A nanobody against a helical surface of a thioredoxin-like protein

A helical surface that mixes greasy and polar side chains sets a binder two tasks: to cover the hydrophobic groups, and to supply partners for any polar groups it cuts off from water. The target here, annotated as a thiol-disulfide isomerase or thioredoxin, presents such a surface to a nanobody.

Target sequence: MQEISNEIYEKDRYLLYIYTPFCGTCSLARSMLDKIESVHQQDIFYEMNASINPTFMQDYKIESVPCLLIKENGEIKDKVYAFRSIGNIYSYLMEYKPELFAKS

Starting nanobody: EVQLVESGGGLVQPGRSLTLSCAASGFSFEDSIMGWYRQAPGKQRELVAAIVEKSTYYADSVKGRFTISRDNAKNSIYLQMNSLRPEDTALYYCAAKDFDDERDYWGQGTQVTVSS

All structures and changes in binding described here are computed predictions, untested by experiment. Numbering runs sequentially along each chain and follows no antibody scheme. Each mutant is made from the best nanobody so far, the incumbent, and compared with it.

Mutant 1. Changing A to V at position 50, E to L at 53 and S to T at 55, all in CDR2, is predicted to impair binding. The valine reaches target F101 and the threonine adds target M94, but hydrogen bonds to target S85 and the G87 backbone disappear. In this pose, the added packing apparently fails to repay that loss.

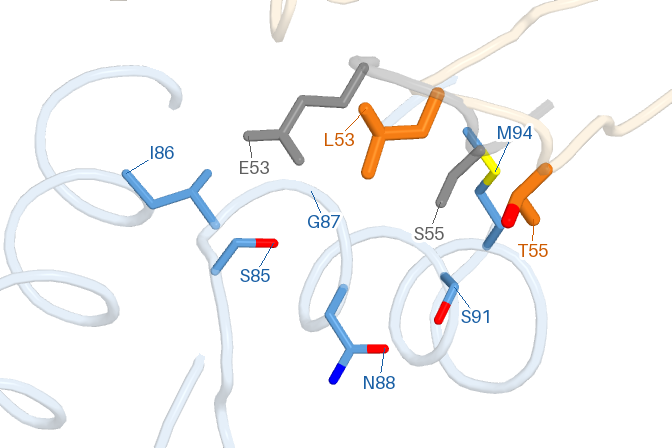
S to T at 55 and E to L at 53 near target S85, G87, S91 and M94, with old side chains gray, new ones orange and target residues blue. The close-ups each come from a single predicted structure, whose polar contacts are dashed; only those that persist from model to model count as bonds in the text.

Mutant 2. With A to Y at position 50, E to W at 53 and K to G at 97, the nanobody scores far below the incumbent. No reliable complex emerges. The large rings may crowd CDR2, while glycine removes the CDR3 side chain that rests on target V39.

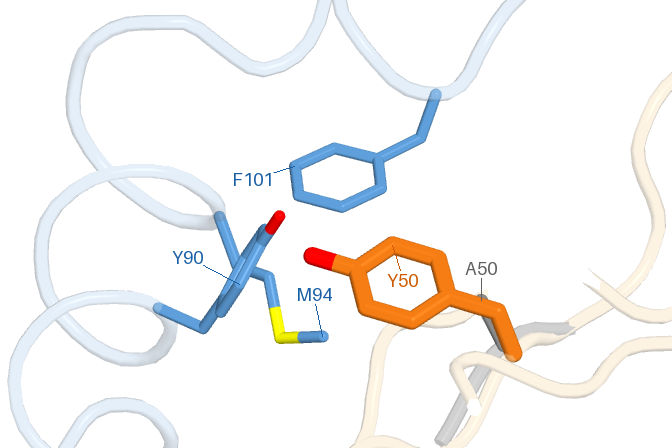
A to Y at 50, overlaid on the incumbent's pose, near target Y90, M94 and F101.

Mutant 3. On its own, S to T at position 55 is predicted to impair binding. Like serine, threonine hydrogen-bonds to the target's G87 backbone and lies against S91, so the contacts do not explain the cost of the extra methyl group.

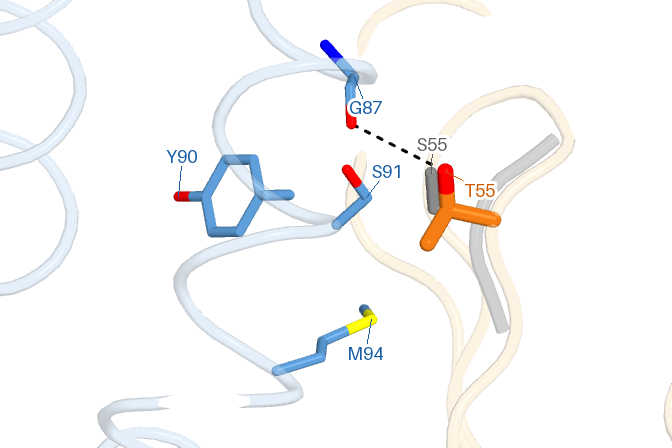
S to T at 55 beside target G87, Y90, S91 and M94.

Mutant 4. The combination of V to P at position 52, Y to V at 57 and D to S at 100 scores far below the incumbent, and its placement is uncertain. In the incumbent, V52 covers target Y90 and M94, Y57 covers target M94 and P98, and D100 only grazes target K35. Proline may distort CDR2, and valine lacks the reach of tyrosine.

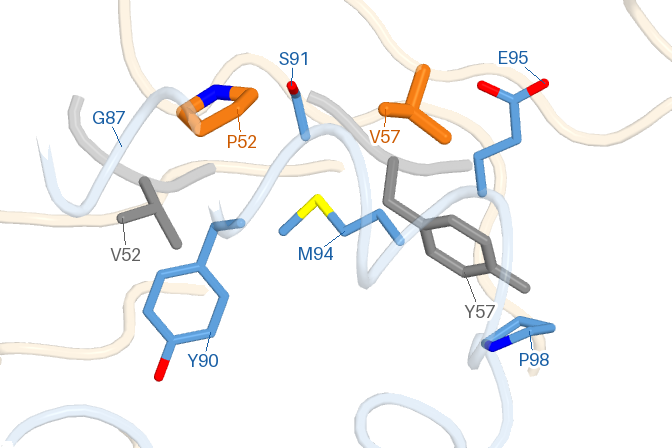
V to P at 52 and Y to V at 57 near target Y90, M94 and P98.

Mutant 5. The single mutation K to R at position 97 is predicted to impair binding severely. The lysine leans on target V39, whereas the arginine mutant has no dependable pose. Since the charge is conserved, the broader guanidinium group may fit these surroundings poorly.

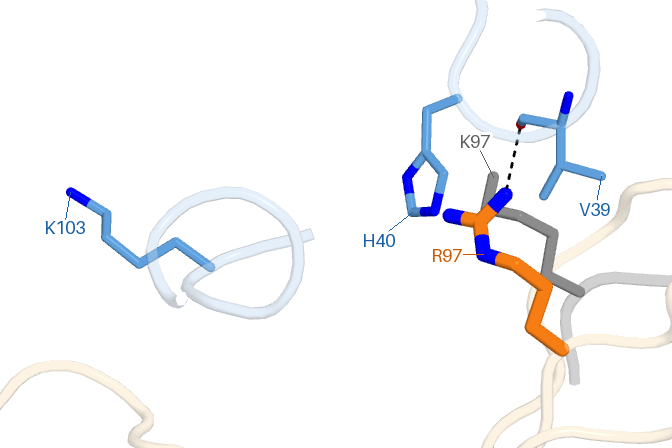
K to R at 97 near target V39, H40 and K103.

Mutant 6. Mutating E to H at position 53, S to F at 55 and E to M at 102 puts the design far below the incumbent, with no trustworthy pose. The original CDR2 residues hydrogen-bond to target S85 and G87, while the CDR3 glutamate pairs with target K35 and bonds to S38. Disturbing both polar attachments together may be too costly, or phenylalanine may be too large.

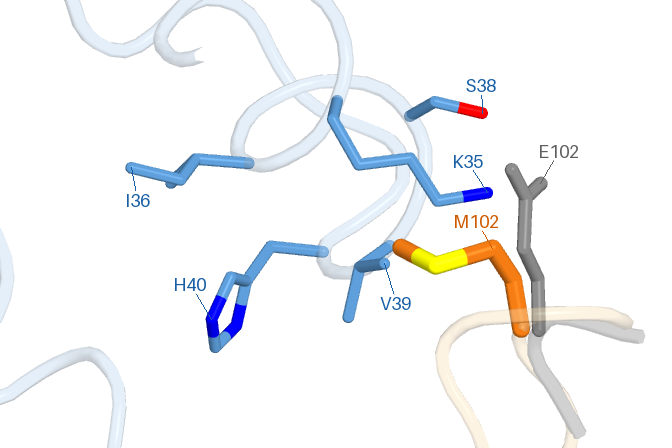
E to M at 102, placed on the incumbent's pose, near target K35, S38 and V39.

Mutant 7. A design carrying I to A at position 33, E to N at 53 and K to R at 97 scores far below the incumbent and cannot be placed with confidence. Alanine shortens the CDR1 side chain that meets target Y90. However, the arginine alone causes a large drop, so the effects of the other mutations remain unknown.

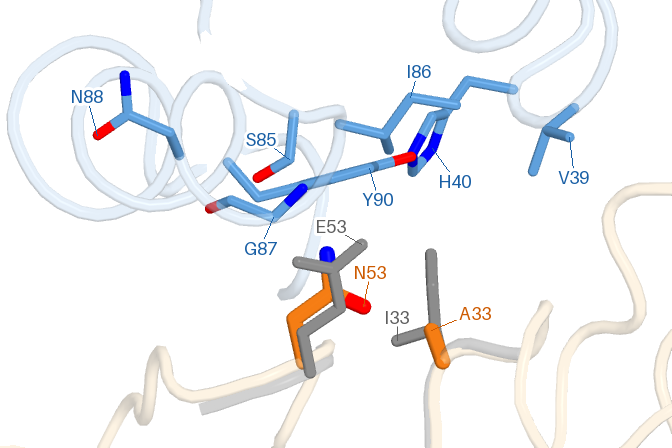
E to N at 53 and I to A at 33, overlaid on the incumbent's pose, near target S85, G87 and Y90.

Mutant 8. Together, V to W at position 52, E to D at 53 and F to S at 99 are predicted to impair binding greatly. The mutant's geometry is unresolved. The incumbent's F99 lies against target V39, I86 and Y90, a hydrophobic patch that serine could hardly cover. The bulkier tryptophan and shorter acid may also unsettle CDR2.

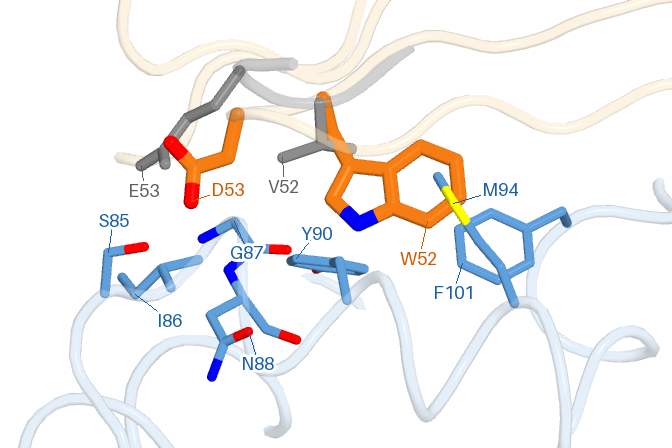
V to W at 52 and E to D at 53, set on the incumbent's pose, near target S85, G87, Y90 and M94.

Mutant 9. The set A to M at position 50, T to L at 56 and E to I at 102 scores far below the incumbent. Methionine gains packing against target M94 and F101, and position 56 stays peripheral. Isoleucine meets target Q41 but gives up the K35 salt bridge and S38 hydrogen bond, while binder Y57 loses target P98. These losses plausibly outweigh the gain.

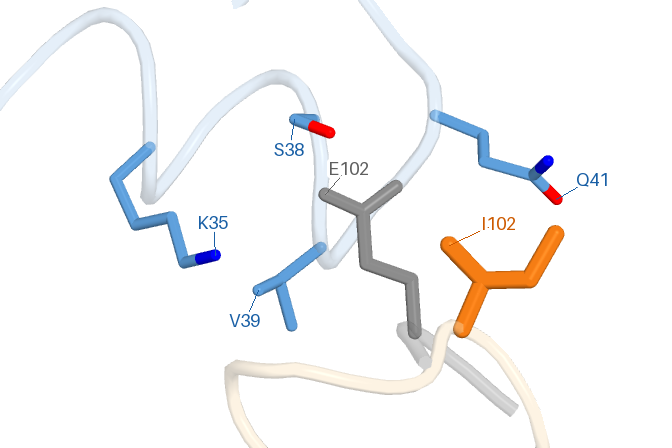
E to I at 102 beside target K35, S38, V39 and Q41.

Mutant 10. By itself, E to M at position 102 scores about level with the incumbent. The flexible methionine exchanges the glutamate's polar bonds for packing on target K35, V39, I86 and Y90. Binder A50 and V52 gain contacts, while hydrogen bonds from binder E53 to target G87 and from binder F99 to target K35 vanish. The trade appears even, and the starting design remains the incumbent.

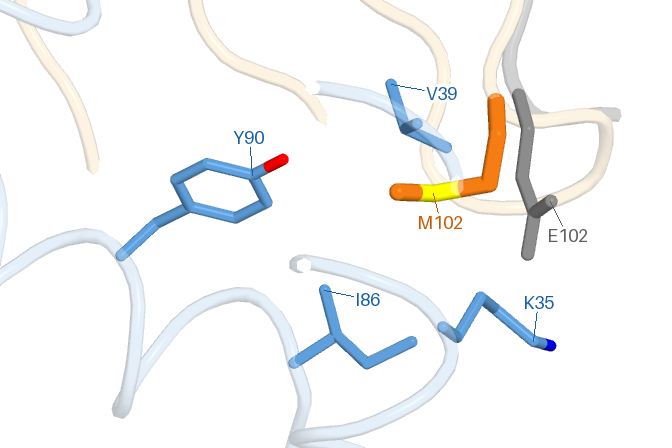
E to M at 102, with the old binder overlaid on the new pose, near target K35, V39, I86 and Y90.

Mutant 11. Changing S to H at position 55, K to I at 97 and E to Q at 102 is predicted to impair binding sharply. Glutamine keeps the hydrogen bond to target S38 but, being neutral, cannot form the salt bridge. Isoleucine only brushes target V39 and H40, and CDR2 loses its bonds to the target's G87 backbone. The damage is probably shared between the loops.

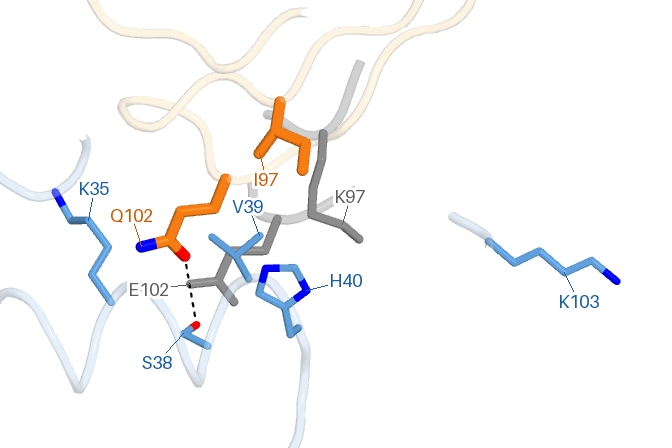
E to Q at 102 and K to I at 97 near target K35, S38, V39 and H40.

Mutant 12. With I to L at position 33, K to R at 97 and E to M at 102, the nanobody scores above the incumbent and replaces it. The pose shifts. Leucine stays on target Y90, arginine adds hydrogen bonds to target H40 and Y90, and methionine lies along target K35, V39 and I86. Binder E53 switches its backbone partner from target G87 to N88, while binder Y37 and F99 lose hydrogen bonds. Arginine alone is harmful and methionine alone neutral, so the mutations seem to cooperate, perhaps because the shift lets the guanidinium reach its partners.

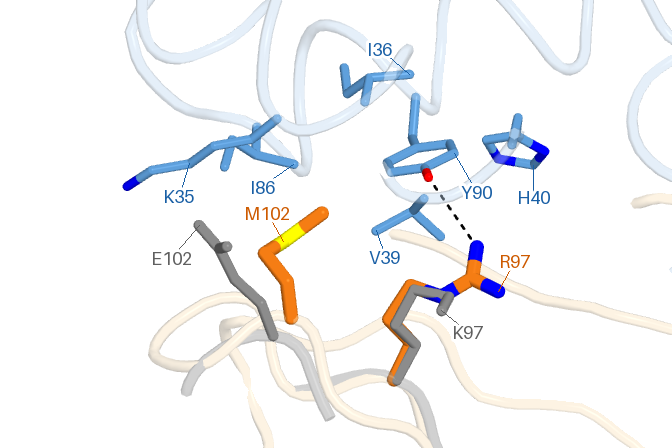
E to M at 102 and K to R at 97, with the old binder overlaid on the new pose, near target K35, V39, H40, I86 and Y90.

Mutant 13. The single mutation L to Y at position 33 is predicted to improve binding. Tyrosine keeps the contact with target Y90, extends to target F101 and hydrogen-bonds to target K103. A ring with a polar tip seems well matched to these aromatic and charged neighbors. Binder Y37 regains its bond to the target's F101 backbone, although binder Y57 leaves that residue. This mutant becomes the incumbent.

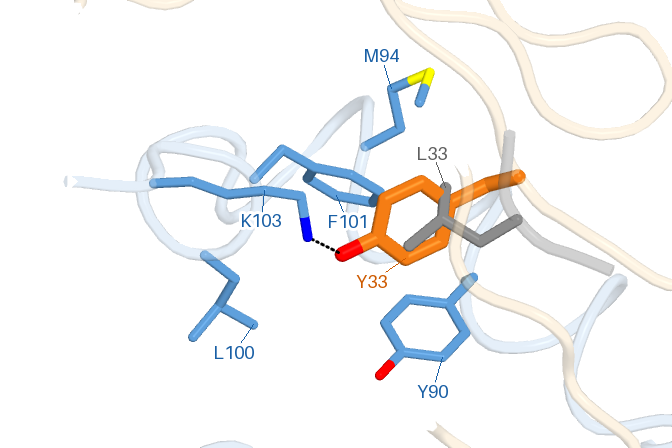
L to Y at 33 beside target Y90, F101 and K103.

Mutant 14. The combination of D to N at position 31, Y to E at 33 and E to K at 53 scores far below the incumbent and yields no credible pose. Position 31 has no steady contact to lose. Likelier causes are an acid replacing the ring against target Y90 and F101, and the charge reversal beside target G87 and N88.

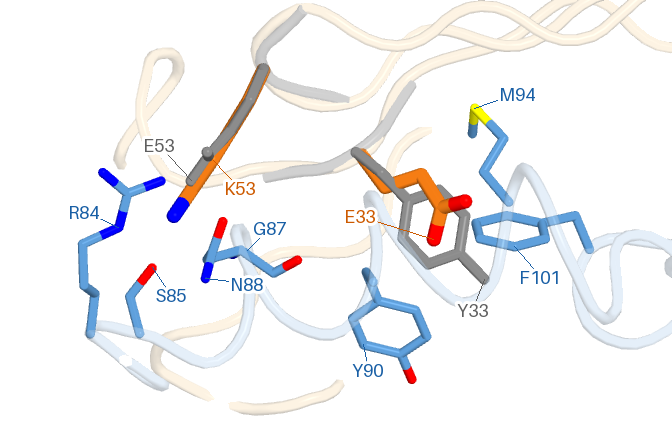
Y to E at 33 and E to K at 53, placed on the incumbent's pose, near target R84, N88, Y90 and F101.

Mutant 15. Changing F to L at position 99 is predicted to impair binding. Leucine still touches target I86 and Y90 but no longer G87, and binder S55 loses its bond to the target's S91 backbone and its contact with M94. Despite some new packing by binder Y33 and R97, the broad, flat ring appears to seat the nanobody better.

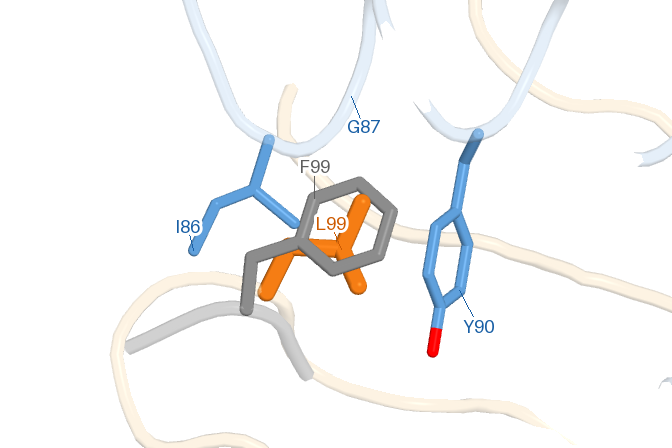
F to L at 99 beside target I86, G87 and Y90.

Mutant 16. A design carrying E to D at position 53, S to G at 55 and R to Y at 97 scores far below the incumbent, and its orientation is uncertain. The replaced residues hydrogen-bond to target H40, Y90 and the N88 and S91 backbones. A shorter acid, a glycine and a rigid ring probably cannot reproduce that network.

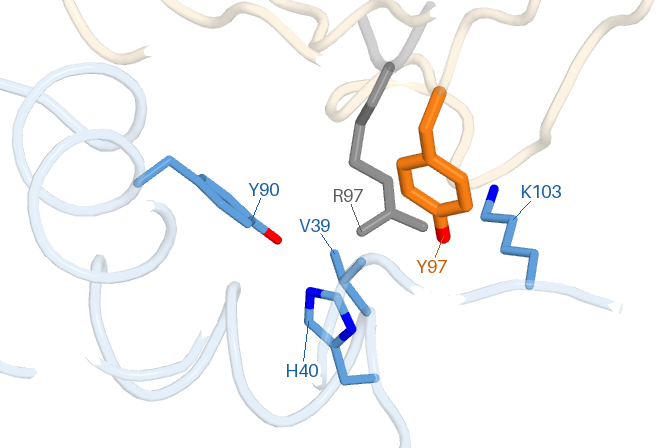
R to Y at 97 near target V39, H40, Y90 and K103.

Mutant 17. Changing A to V at position 50, E to L at 53 and S to T at 55 is predicted to improve binding, and the mutations are kept. Valine adds target F101 to the contact with M94, leucine rests on target N88, and threonine covers target S91 and M94. Hydrogen bonds to the target's N88 and S91 backbones are lost. The same mutations are unfavorable in mutant 1, which suggests that the CDR2 hydrogen bonds of the shifted pose are cheaper to surrender than the original ones.

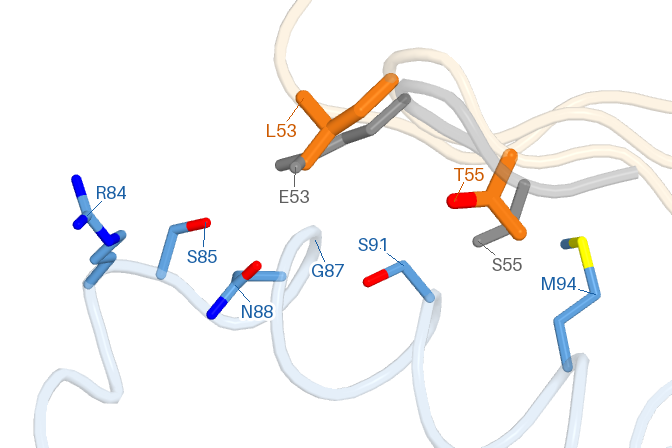
E to L at 53 and S to T at 55 near target G87, N88, S91 and M94.

Mutant 17 is the best design overall and scores far above the start, with a confidently modelled interface. It differs from the start by Y33, V50, L53, T55, R97 and M102.

Final nanobody: EVQLVESGGGLVQPGRSLTLSCAASGFSFEDSYMGWYRQAPGKQRELVAVIVLKTTYYADSVKGRFTISRDNAKNSIYLQMNSLRPEDTALYYCAARDFDDMRDYWGQGTQVTVSS

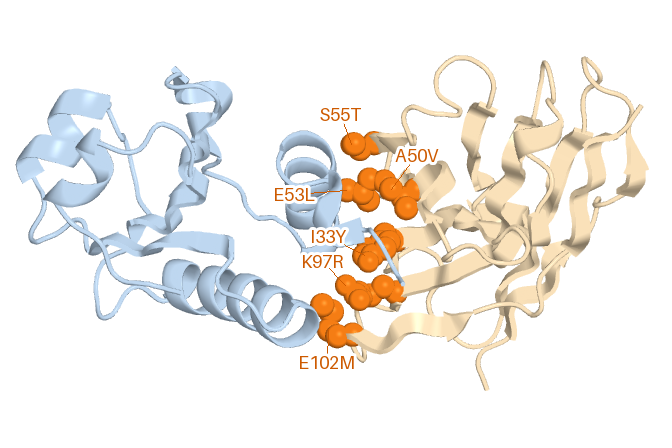
The whole final complex, with the target pale blue, the binder pale orange and side chains that differ from the start as orange spheres.

The predictions favor a binder that covers the target's hydrophobic groups broadly and places polar groups precisely among them. In CDR3, they prefer phenylalanine to leucine at 99, against target I86, G87 and Y90. They also favor a flexible, nonpolar methionine at 102 along target K35, I36, V39 and I86, together with an arginine at 97 that bonds to target H40 and Y90. In CDR1, position 33 does best with tyrosine, which spans target Y90, F101 and K103.

In CDR2, compact side chains at 50, 52 and 55 and a tyrosine at 57 surround target M94, while leucine at 53 meets target N88. The binder's framework contributes Y37 and L47 against target F101 and W106 against target K103, which also forms a salt bridge with binder D104.

The predictions disfavor combinations that put large rings at 50, 52, 53 or 55, or that remove the aromatic side chains at 33, 57 or 99, although few of these changes are isolated. They also caution against judging a mutation apart from its neighbors. Arginine at 97 is favored only alongside the changes at 33 and 102, and the more hydrophobic CDR2 only once CDR1 and CDR3 have been remodelled.